Student: The target is the LPS export ABC transporter periplasmic protein LptC from a Poribacteria bacterium.

Target sequence: MLTFWNNTCLVFFMSLCLVVIGCEREEENQPAEPTPTQQLETFSMQHRKAGILKWTLVGDTSTTVGDSPQERGNKVVIQNPKVQIFEEGKVSLTLTAKTGKFFSTGPERENLFLYGEVVGVNEKGSLYTEELQWKNKDGTLYSPTEVKIVRGDSTWYGTEMVANPNLETVKMSKNQFKLYPKDEETNE

Starting nanobody sequence: QVQLVESGGGLVQAGGSLRLSCAASGRTSSISIMGWFRQAQGKEREFVATIARRFGVKYYTNSVKGRFTISRDDATNTVYLQMNSLKPEDTAIYYCAASTSPRWSGIEQPERYDYWGQGTQVTVSS

Backbone model:
């Protein structure tokens, strides 16, 4: 019965083709979708360590970028990020920048990088730089660029800063620069 | 593209002063760091001083610290090197350099800089 064979084959092929077409794409380099909201915040994430909130990040848009020879590790690039770093359940520092980058894998795993007009503010003062890195394992901030720190009426300038989030301990390169009030802007 | 033009070189007696200028033109908004290098006859090009764009953080090689001052005029995109208490050892061709990267690592290395001027001769007589 040719009709039986033809009908069975067609249904089987269509069913098999549907199953094959249904096996889909594995998109590992981009989030499936941004949040569906039309609010000012279109991307958010939190980081916890042993259940304790360490930081939050919100931003306007995000792009997933995969591992490459030029930059190892999978990462998310965020536009206009706002970061809050927590210590003992309180916001210890609020950071803003033009661009953020969070590494999910690789040598910089769990580290956060901020670029462009970086500003940090807390009750102690403010911090200004072009690039700021949150080293999650150490709980420290690092800047490989010039830095300006304002505390009360005093202003200090330097480079290659290492600091804790509350800005109580701040170290800068000892080569040609020290932490100075604003009136002492030249290096020694 | 960025173009750098030095001026202000010349002949001066030991103990004297000179001011070098470096005018930048073109895509100057891309410049994050500007500085000075020098090359004495028969020697490699060596770092003298650098200045960062945003806050004006400065760095000098040890041999000129306290004698040379780097400064920047953003309105004219010009960097200056004020050289005081000049010594015969300061005799060299002085080159202006610029980098698009704001990172501080490696600022003493010529390879760190993307743009260079033609150089201006400074001669310090004893």
């Amino acid at each position: 019965m040719l009709t039986f064979w033809n009908n069975t084959c067609l249904v089987f092929f269509m069913s098999l083709c549907l199953v094959v077409i249904g096996c889909e794409r594995e998109e590992e380099n981009q989030p499936a979708e941004p949040t569906p909201t039309q609010q000012l915040e279109t991307f958010s994430m939190q980081h916890r360590k042993a259940g304790i909130l360490k930081w939050t990040l919100v931003g306007d848009t995000s792009t997933t970028v995969g591992d490459s020879p030029q930059e190892r590790g999978n990462k998310v690039v965020i536009q206009n990020p706002k970061v809050q770093i927590f210590e003992e359940g309180k916001v210890s520092l609020t950071l803003t920048a033009k661009t953020g980058k969070f590494f999910s894998t690789g040598p910089e795993r769990e580290n956060l990088f901020l670029y462009g007009e970086v500003v940090g503010v807390n009750e102690k003062g403010s911090l200004y730089t072009e690039e700021l890195q949150w080293k999650n394992k150490d709980g420290t901030l690092y800047s490989p660029t010039e830095v300006k720190i304002v505390r009360g009426d005093s202003t200090w300038y330097g480079t290659e800063m290492v600091a804790n989030p509350n800005l109580e301990t701040v170290k800068m390169s000892k080569n040609q620069f020290k932490l100075y009030p604003k009136d002492e802007e030249t290096n020694e | 593209q960025v173009q750098l033009v030095e001026s202000g070189g010349g002949l001066v007696q030991a103990g004297g002063s000179l001011r070098l200028s470096c005018a930048a033109s073109g895509r100057t908004s891309s410049i994050s760091i500007m500085g000075w290098f020098r090359q004495a006859q028969g020697k490699e090009r060596e770092f003298v001083a650098t200045i960062a764009r945003r806050f004006g953080v400065k760095y000098y090689t040890n041999s000129v610290k306290g004698r040379f001052t780097i400064s920047r005029d953003d309105a004219t995109n010009t960097v200056y090197l004020q050289m005081n208490s000049l010594k015969p050892e300061d005799t060299a061709i002085y080159y202006c350099a610029a980098s698009t990267s704001p990172r501080w690592s490696g600022i003493e290395q010529p390879e760190r800089y993307d743009y260079w001027g033609q150089g201006t001769q400074v001669t310090v007589s004893s």

Tutor: Every structure and outcome here comes from a predictive model, and no binding has been measured.

Student: Numbering straight along each chain, what does F55Y in the nanobody's CDR2 do?

Tutor: Predicted binding is unchanged. F55 lies against target Y128, E146, V147, K148 and Y157, and its backbone hydrogen bonds to E146. Tyrosine preserves all of this, though neighboring binder R54 loses a hydrogen bond to the backbone of target T129. The site seems to accept either ring, with no reward for the hydroxyl. The starting design remains the parent sequence.

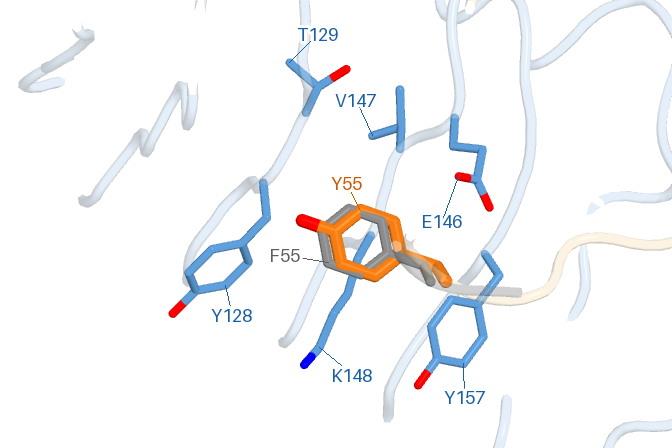
F55Y near target Y128, E146, K148 and Y157, with the old side chain in gray, the new one in orange and target residues in blue. Each close-up shows one of several predicted models, with close polar atoms joined by dashes; only those that persist from model to model count as bonds in the text.

Student: How about R54K/G56V/P102T, spanning CDR2 and CDR3?

Tutor: Predicted affinity falls sharply. Lysine keeps the salt bridge from R54 to target E130 but not the hydrogen bond to T129. V56 loses glycine's backbone hydrogen bond to target E146, and T102 gives up proline's packing against E130 and T145. A branched valine may distort the loop, but any of these substitutions could be responsible. None is kept.

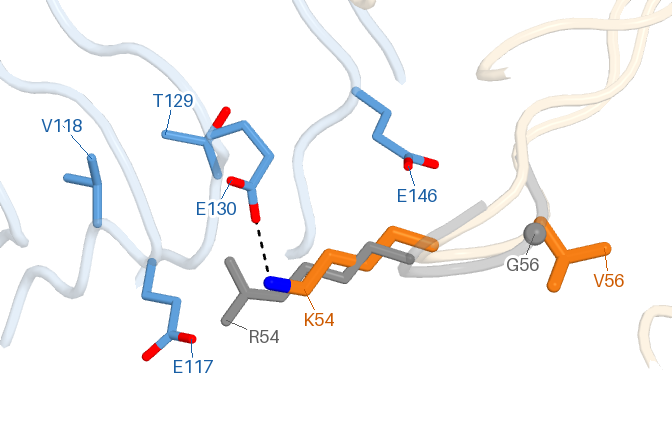
R54K and G56V beside target T129, E130 and E146.

Student: And R53M/F55M/G56S, all in CDR2?

Tutor: That combination is predicted to weaken binding and is dropped. Position 53 only grazes target E146 either way, and M55 reaches the same partners as phenylalanine. However, S56 loses the backbone bond to E146, the nanobody shifts, and binder R54 and V57 let go of target T129 and G158, respectively. A flexible methionine may seat the loop less firmly than a ring, though its effect is not isolated.

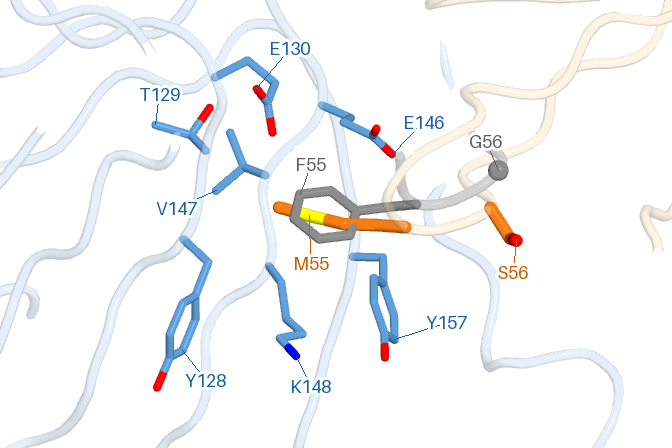
F55M and G56S with target Y128, E146, K148 and Y157.

Student: What happens with Y59R, further along CDR2?

Tutor: Predicted affinity holds steady, so the parent sequence stays. Tyrosine rests against target N175, whereas arginine merely brushes S173. The tyrosine's contact appears to be dispensable.

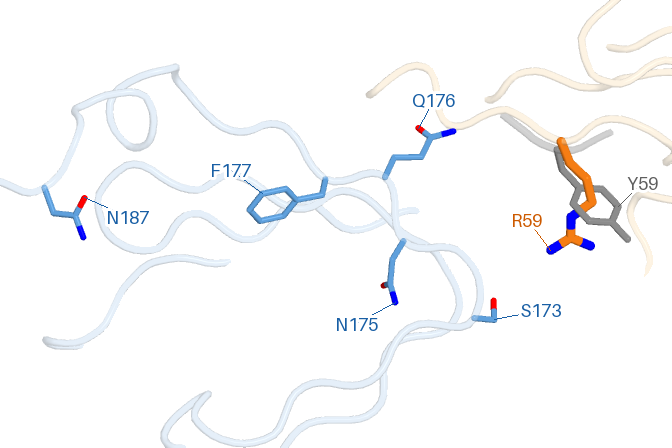
Y59R near target S173 and N175.

Student: What about S32Y in CDR1?

Tutor: Predicted binding is improved. Serine has no consistent contact with the target, while tyrosine reaches E130, the glutamate already paired with binder R54. The larger side chain plausibly adds contact surface beside that salt bridge. S32Y joins the parent sequence.

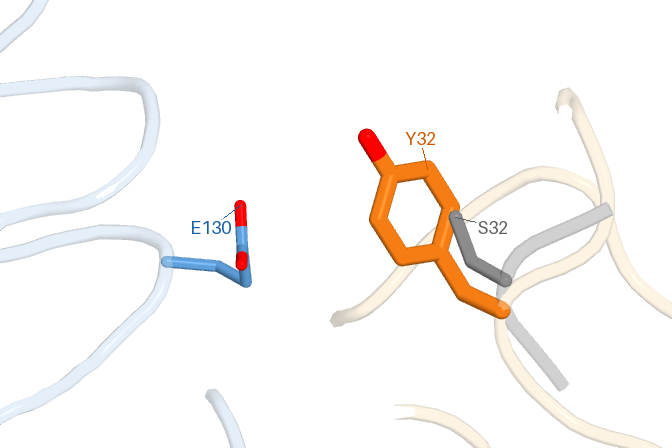
S32Y alongside target E130.

Student: Suppose CDR2 now carries R54H/F55N/G56V.

Tutor: Predicted affinity drops steeply, and the model cannot place the nanobody reliably. Histidine is shorter than arginine and usually neutral, making it a poor replacement opposite target E130. Asparagine lacks the broad ring that F55 lays against target Y128 and Y157. G56, only lightly touching E146 in this parent, also gains a branched side chain. These are inferences from the old contacts, and the set is discarded.

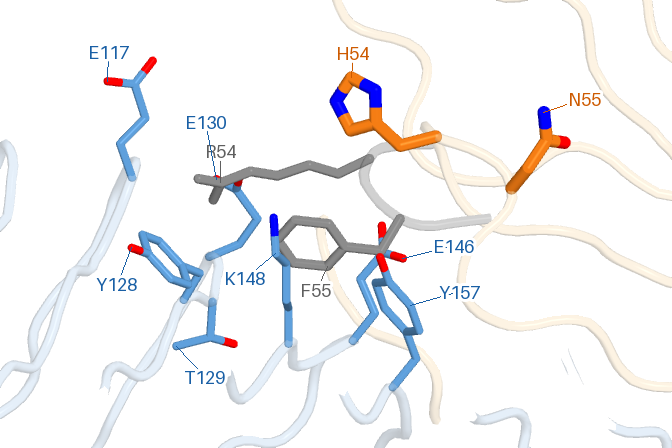
R54H and F55N overlaid on the parent's pose, near target Y128, E130, E146 and Y157.

Student: Does Y59M make a difference?

Tutor: Predicted binding stays about level. Methionine loses the packing against target N175 and finds no lasting partner. As with arginine, removing this ring seems to cost little. The parent sequence keeps Y59.

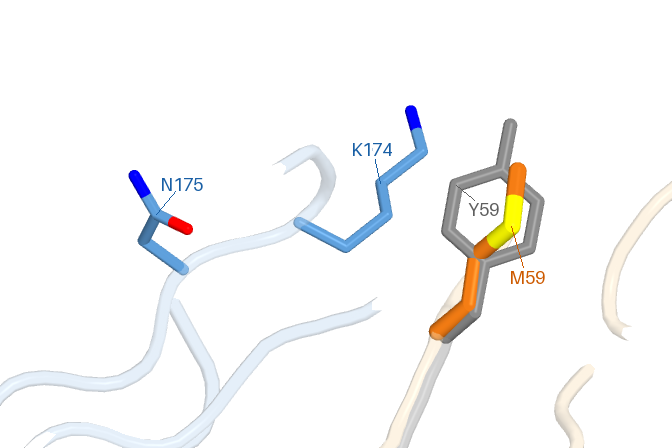
Y59M near target K174 and N175.

Student: How does F55V/G56Q/R103F fare?

Tutor: It is predicted to weaken binding severely, with no dependable binding position, and is set aside. Valine offers much less surface than F55, and glutamine adds bulk where glycine skims target E146. In CDR3, R103 forms a salt bridge with target E131 and packs against P144, and phenylalanine cannot supply that charge. Losing the ring and the charge could explain the result, but the effects cannot be separated.

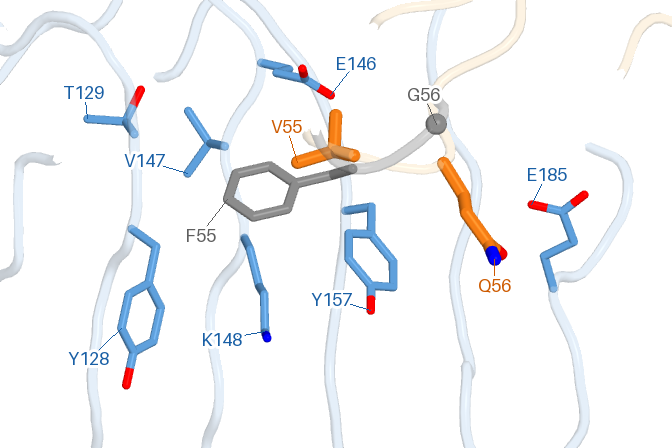
F55V and G56Q superimposed on the parent's pose, with target Y128, E146, K148 and Y157.

Student: What comes of K58W in CDR2?

Tutor: There is no real change in predicted affinity. Lysine makes glancing contact with target N175 and E185, and tryptophan instead leans on Q176. A large ring on this polar patch apparently adds little, and K58 stays.

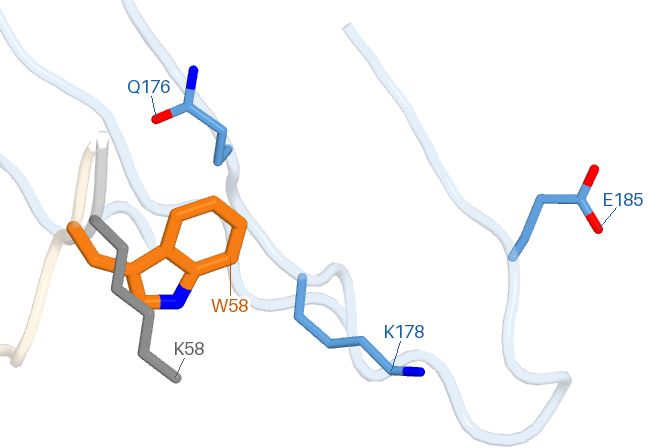
K58W near target Q176 and E185.

Student: And G56Q/Y59R/S105P together?

Tutor: Predicted affinity rises. Q56 restores the backbone hydrogen bond to target E146 that glycine made in the starting design. R59 trades tyrosine's contact with N175 for a salt bridge to target E160. In CDR3, S105 hardly reaches E160, whereas proline packs against both P144 and E160 and may stiffen the loop. Binder R54 loses some packing on E130.

Y59R alone made no difference earlier, so the new salt bridge cannot simply take the credit. All three substitutions enter the parent sequence.

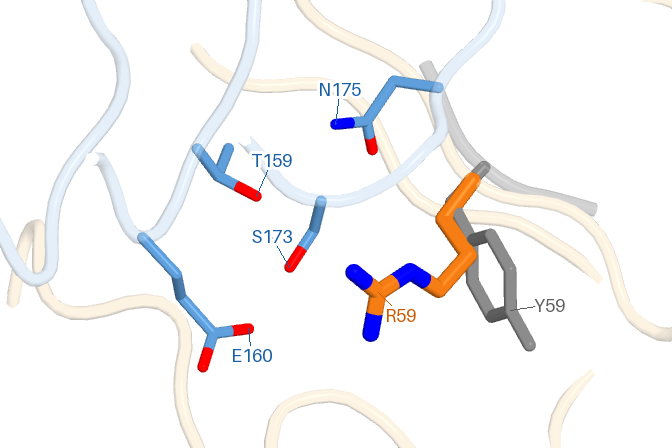
Y59R with target T159, E160, S173 and N175.

Student: What does E111S do in CDR3?

Tutor: It leaves predicted binding unchanged and is not adopted. Neither side chain holds a contact with the target. Elsewhere, binder R59 gains a hydrogen bond to target S173, while R59 and framework K65 come near the similarly charged target K174, with no evident net effect.

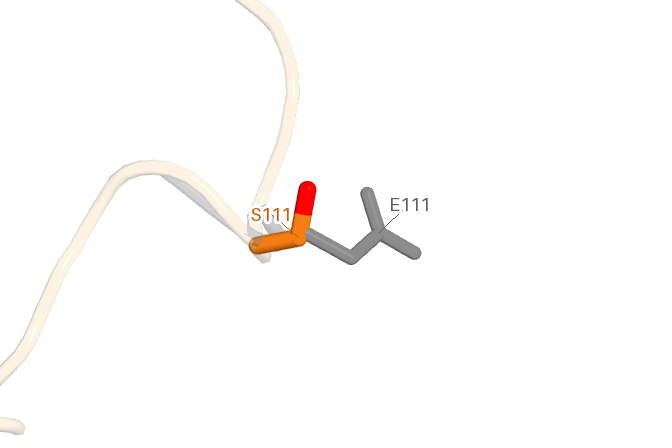
E111S, with no target residue close enough to be drawn.

Student: What if CDR2 loses a methyl group through A52G?

Tutor: That is predicted to strengthen binding. Alanine packs against target E146, and glycine scarcely touches it, but the neighbors gain. The backbones of binder R53 and V57 now hydrogen bond to E146, and R54 packs against target E130 again, although P102 loses its own contact there. Removing the methyl probably lets the loop close around E146, whose carboxylate suits backbone NH donors. A52G is carried forward.

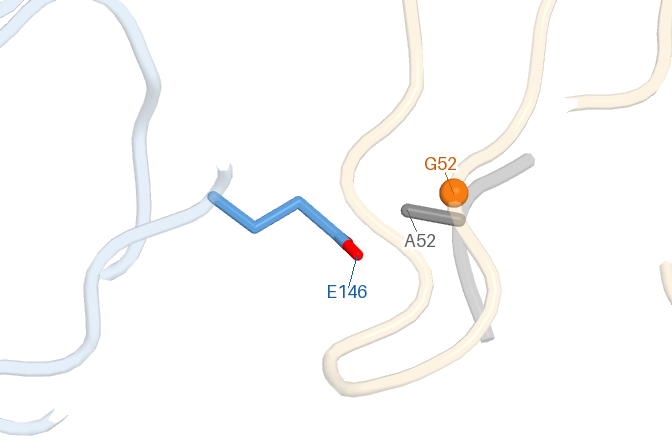
A52G next to target E146.

Student: How about R53D/R54K/V57I in that loop?

Tutor: Predicted affinity is essentially the same. D53 keeps the backbone bond to target E146 despite bringing a negative charge nearby. K54 retains the E130 salt bridge while losing the bond to T129. I57, like valine, bonds to E146 through its backbone and packs along target E146, Y157, G158 and T159.

Lysine being tolerated here suggests that G56V or P102T mattered more in the earlier round with R54K, although the backgrounds differ. The parent sequence stands.

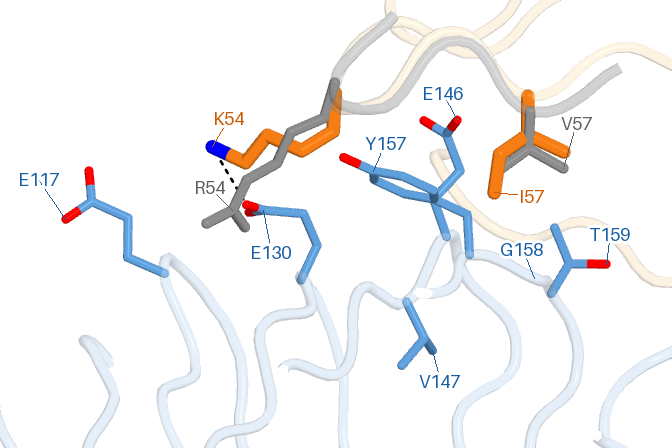
V57I and R54K with target E130, E146, Y157, G158 and T159.

Student: What is the outcome for V57P/P102E/R103G?

Tutor: Predicted binding is greatly reduced, and no trustworthy arrangement of the complex emerges. Proline has no backbone NH to donate to target E146 as V57 can. Glutamate replaces the proline resting on target T145 and brings negative charge to an acidic surface, while glycine removes the R103 salt bridge to E131. Each is a plausible cause, and none is retained.

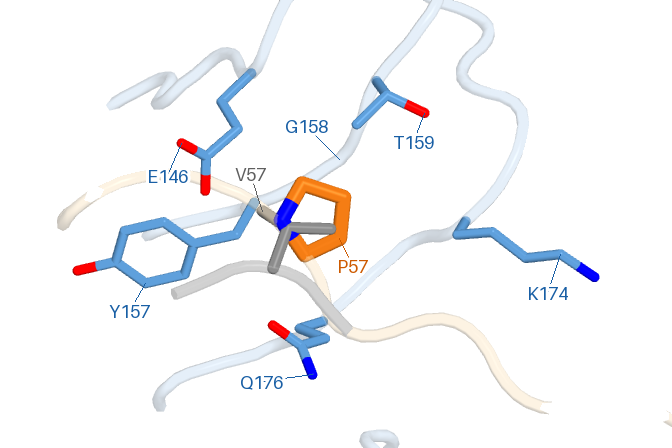
V57P placed on the parent's pose, near target E146, Y157, G158 and T159.

Student: And G52D/F55V/V57F?

Tutor: Predicted affinity falls a long way, and the nanobody docks differently. Where glycine sat lightly beside target E146, D52 now forms a salt bridge with K148. V55 keeps only E146 and Y157 of phenylalanine's partners, and F57 leaves valine's site for target E117. The new contacts apparently cannot make up for disrupting the fit around E146, so the parent sequence is unaltered.

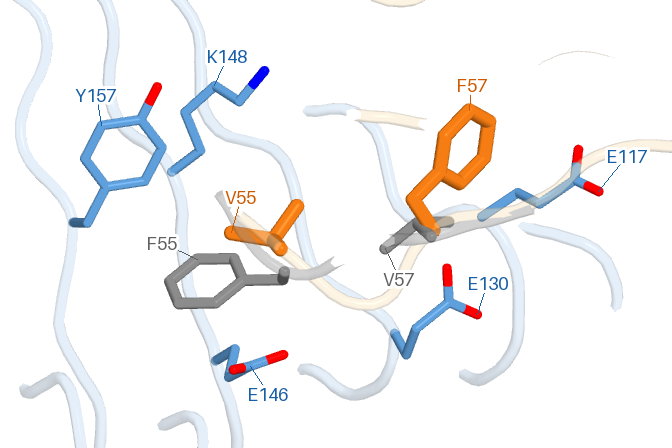
V57F and F55V, with the old binder laid onto the new pose, near target E117, E146, K148 and Y157.

Student: What does F55R do by itself?

Tutor: Predicted binding is much weaker, with no convincing placement on the target. This single substitution isolates position 55. Phenylalanine fits among target Y128, V147, Y157 and the hydrocarbon portions of E146 and K148. Arginine would put a flexible, charged group there, close to the positive K148. Since tyrosine is tolerated, the site seems to favor an uncharged aromatic ring. F55 stays.

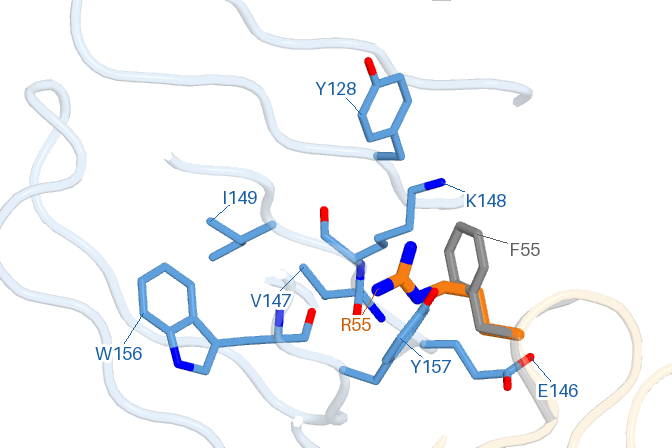
F55R overlaid on the parent's pose, among target Y128, E146, V147, K148 and Y157.

Student: What about reverting position 59 with R59Y?

Tutor: Predicted binding is unchanged. Arginine hydrogen bonds to target T159 and forms a salt bridge with E160, but also lies against the positive K174. Tyrosine gives up both bonds, removes that repulsion and still packs on K174, which binder W104 now touches too. These effects may cancel. This points toward G56Q, S105P or both as the source of their round's gain. R59 remains.

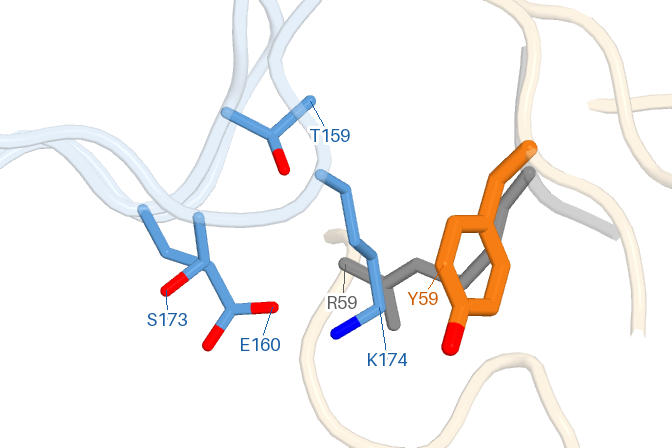
R59Y with target T159, E160, S173 and K174.

Student: Which design comes out best overall?

Tutor: The one carrying S32Y/A52G/G56Q/Y59R/S105P. Its predicted affinity is far above that of the starting design, and its interface is modelled with confidence.

Final sequence: QVQLVESGGGLVQAGGSLRLSCAASGRTSSIYIMGWFRQAQGKEREFVATIGRRFQVKRYTNSVKGRFTISRDDATNTVYLQMNSLKPEDTAIYYCAASTSPRWPGIEQPERYDYWGQGTQVTVSS

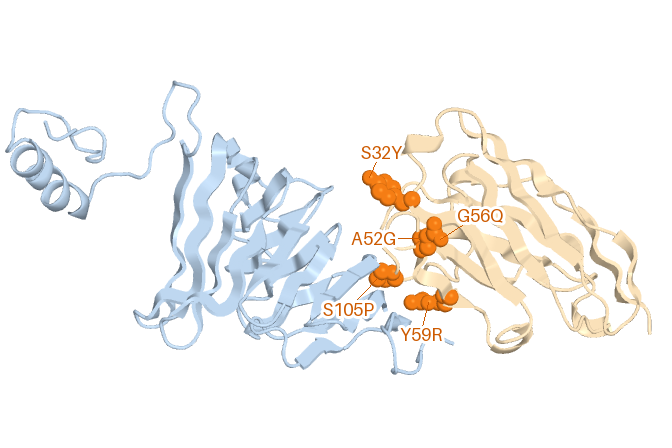
The final complex, with the target in pale blue, the binder in pale orange and side chains that differ from the start as orange spheres.

Student: So what does this target want from a binder?

Tutor: The predictions favor a CDR2 that wraps around target E146, with backbone hydrogen bonds from binder positions 53 through 57 and glycine at 52 to make room. They favor phenylalanine or tyrosine at 55, against target Y128 and Y157, a positive side chain at 54 for target E130, and valine or isoleucine at 57 along target Y157 to T159.

In CDR3, the favored design pairs R103 with target E131 and packs P102, W104 and P105 around target P144, T145 and E160, with W104 also bonding backbone to backbone with P144. These residues were never varied alone, so their individual worth is less certain. Tyrosine at 32 helps in the predictions, although it is not among the final model's steady contacts. Positions 58, 59 and 111 tolerate the substitutions tried.

The clearest thing to avoid is arginine at 55. On the weaker evidence of combined substitutions, the predictions also disfavor small side chains at 55, aspartate at 52, valine at 56, proline or phenylalanine at 57, and losing P102 or the charge at 103.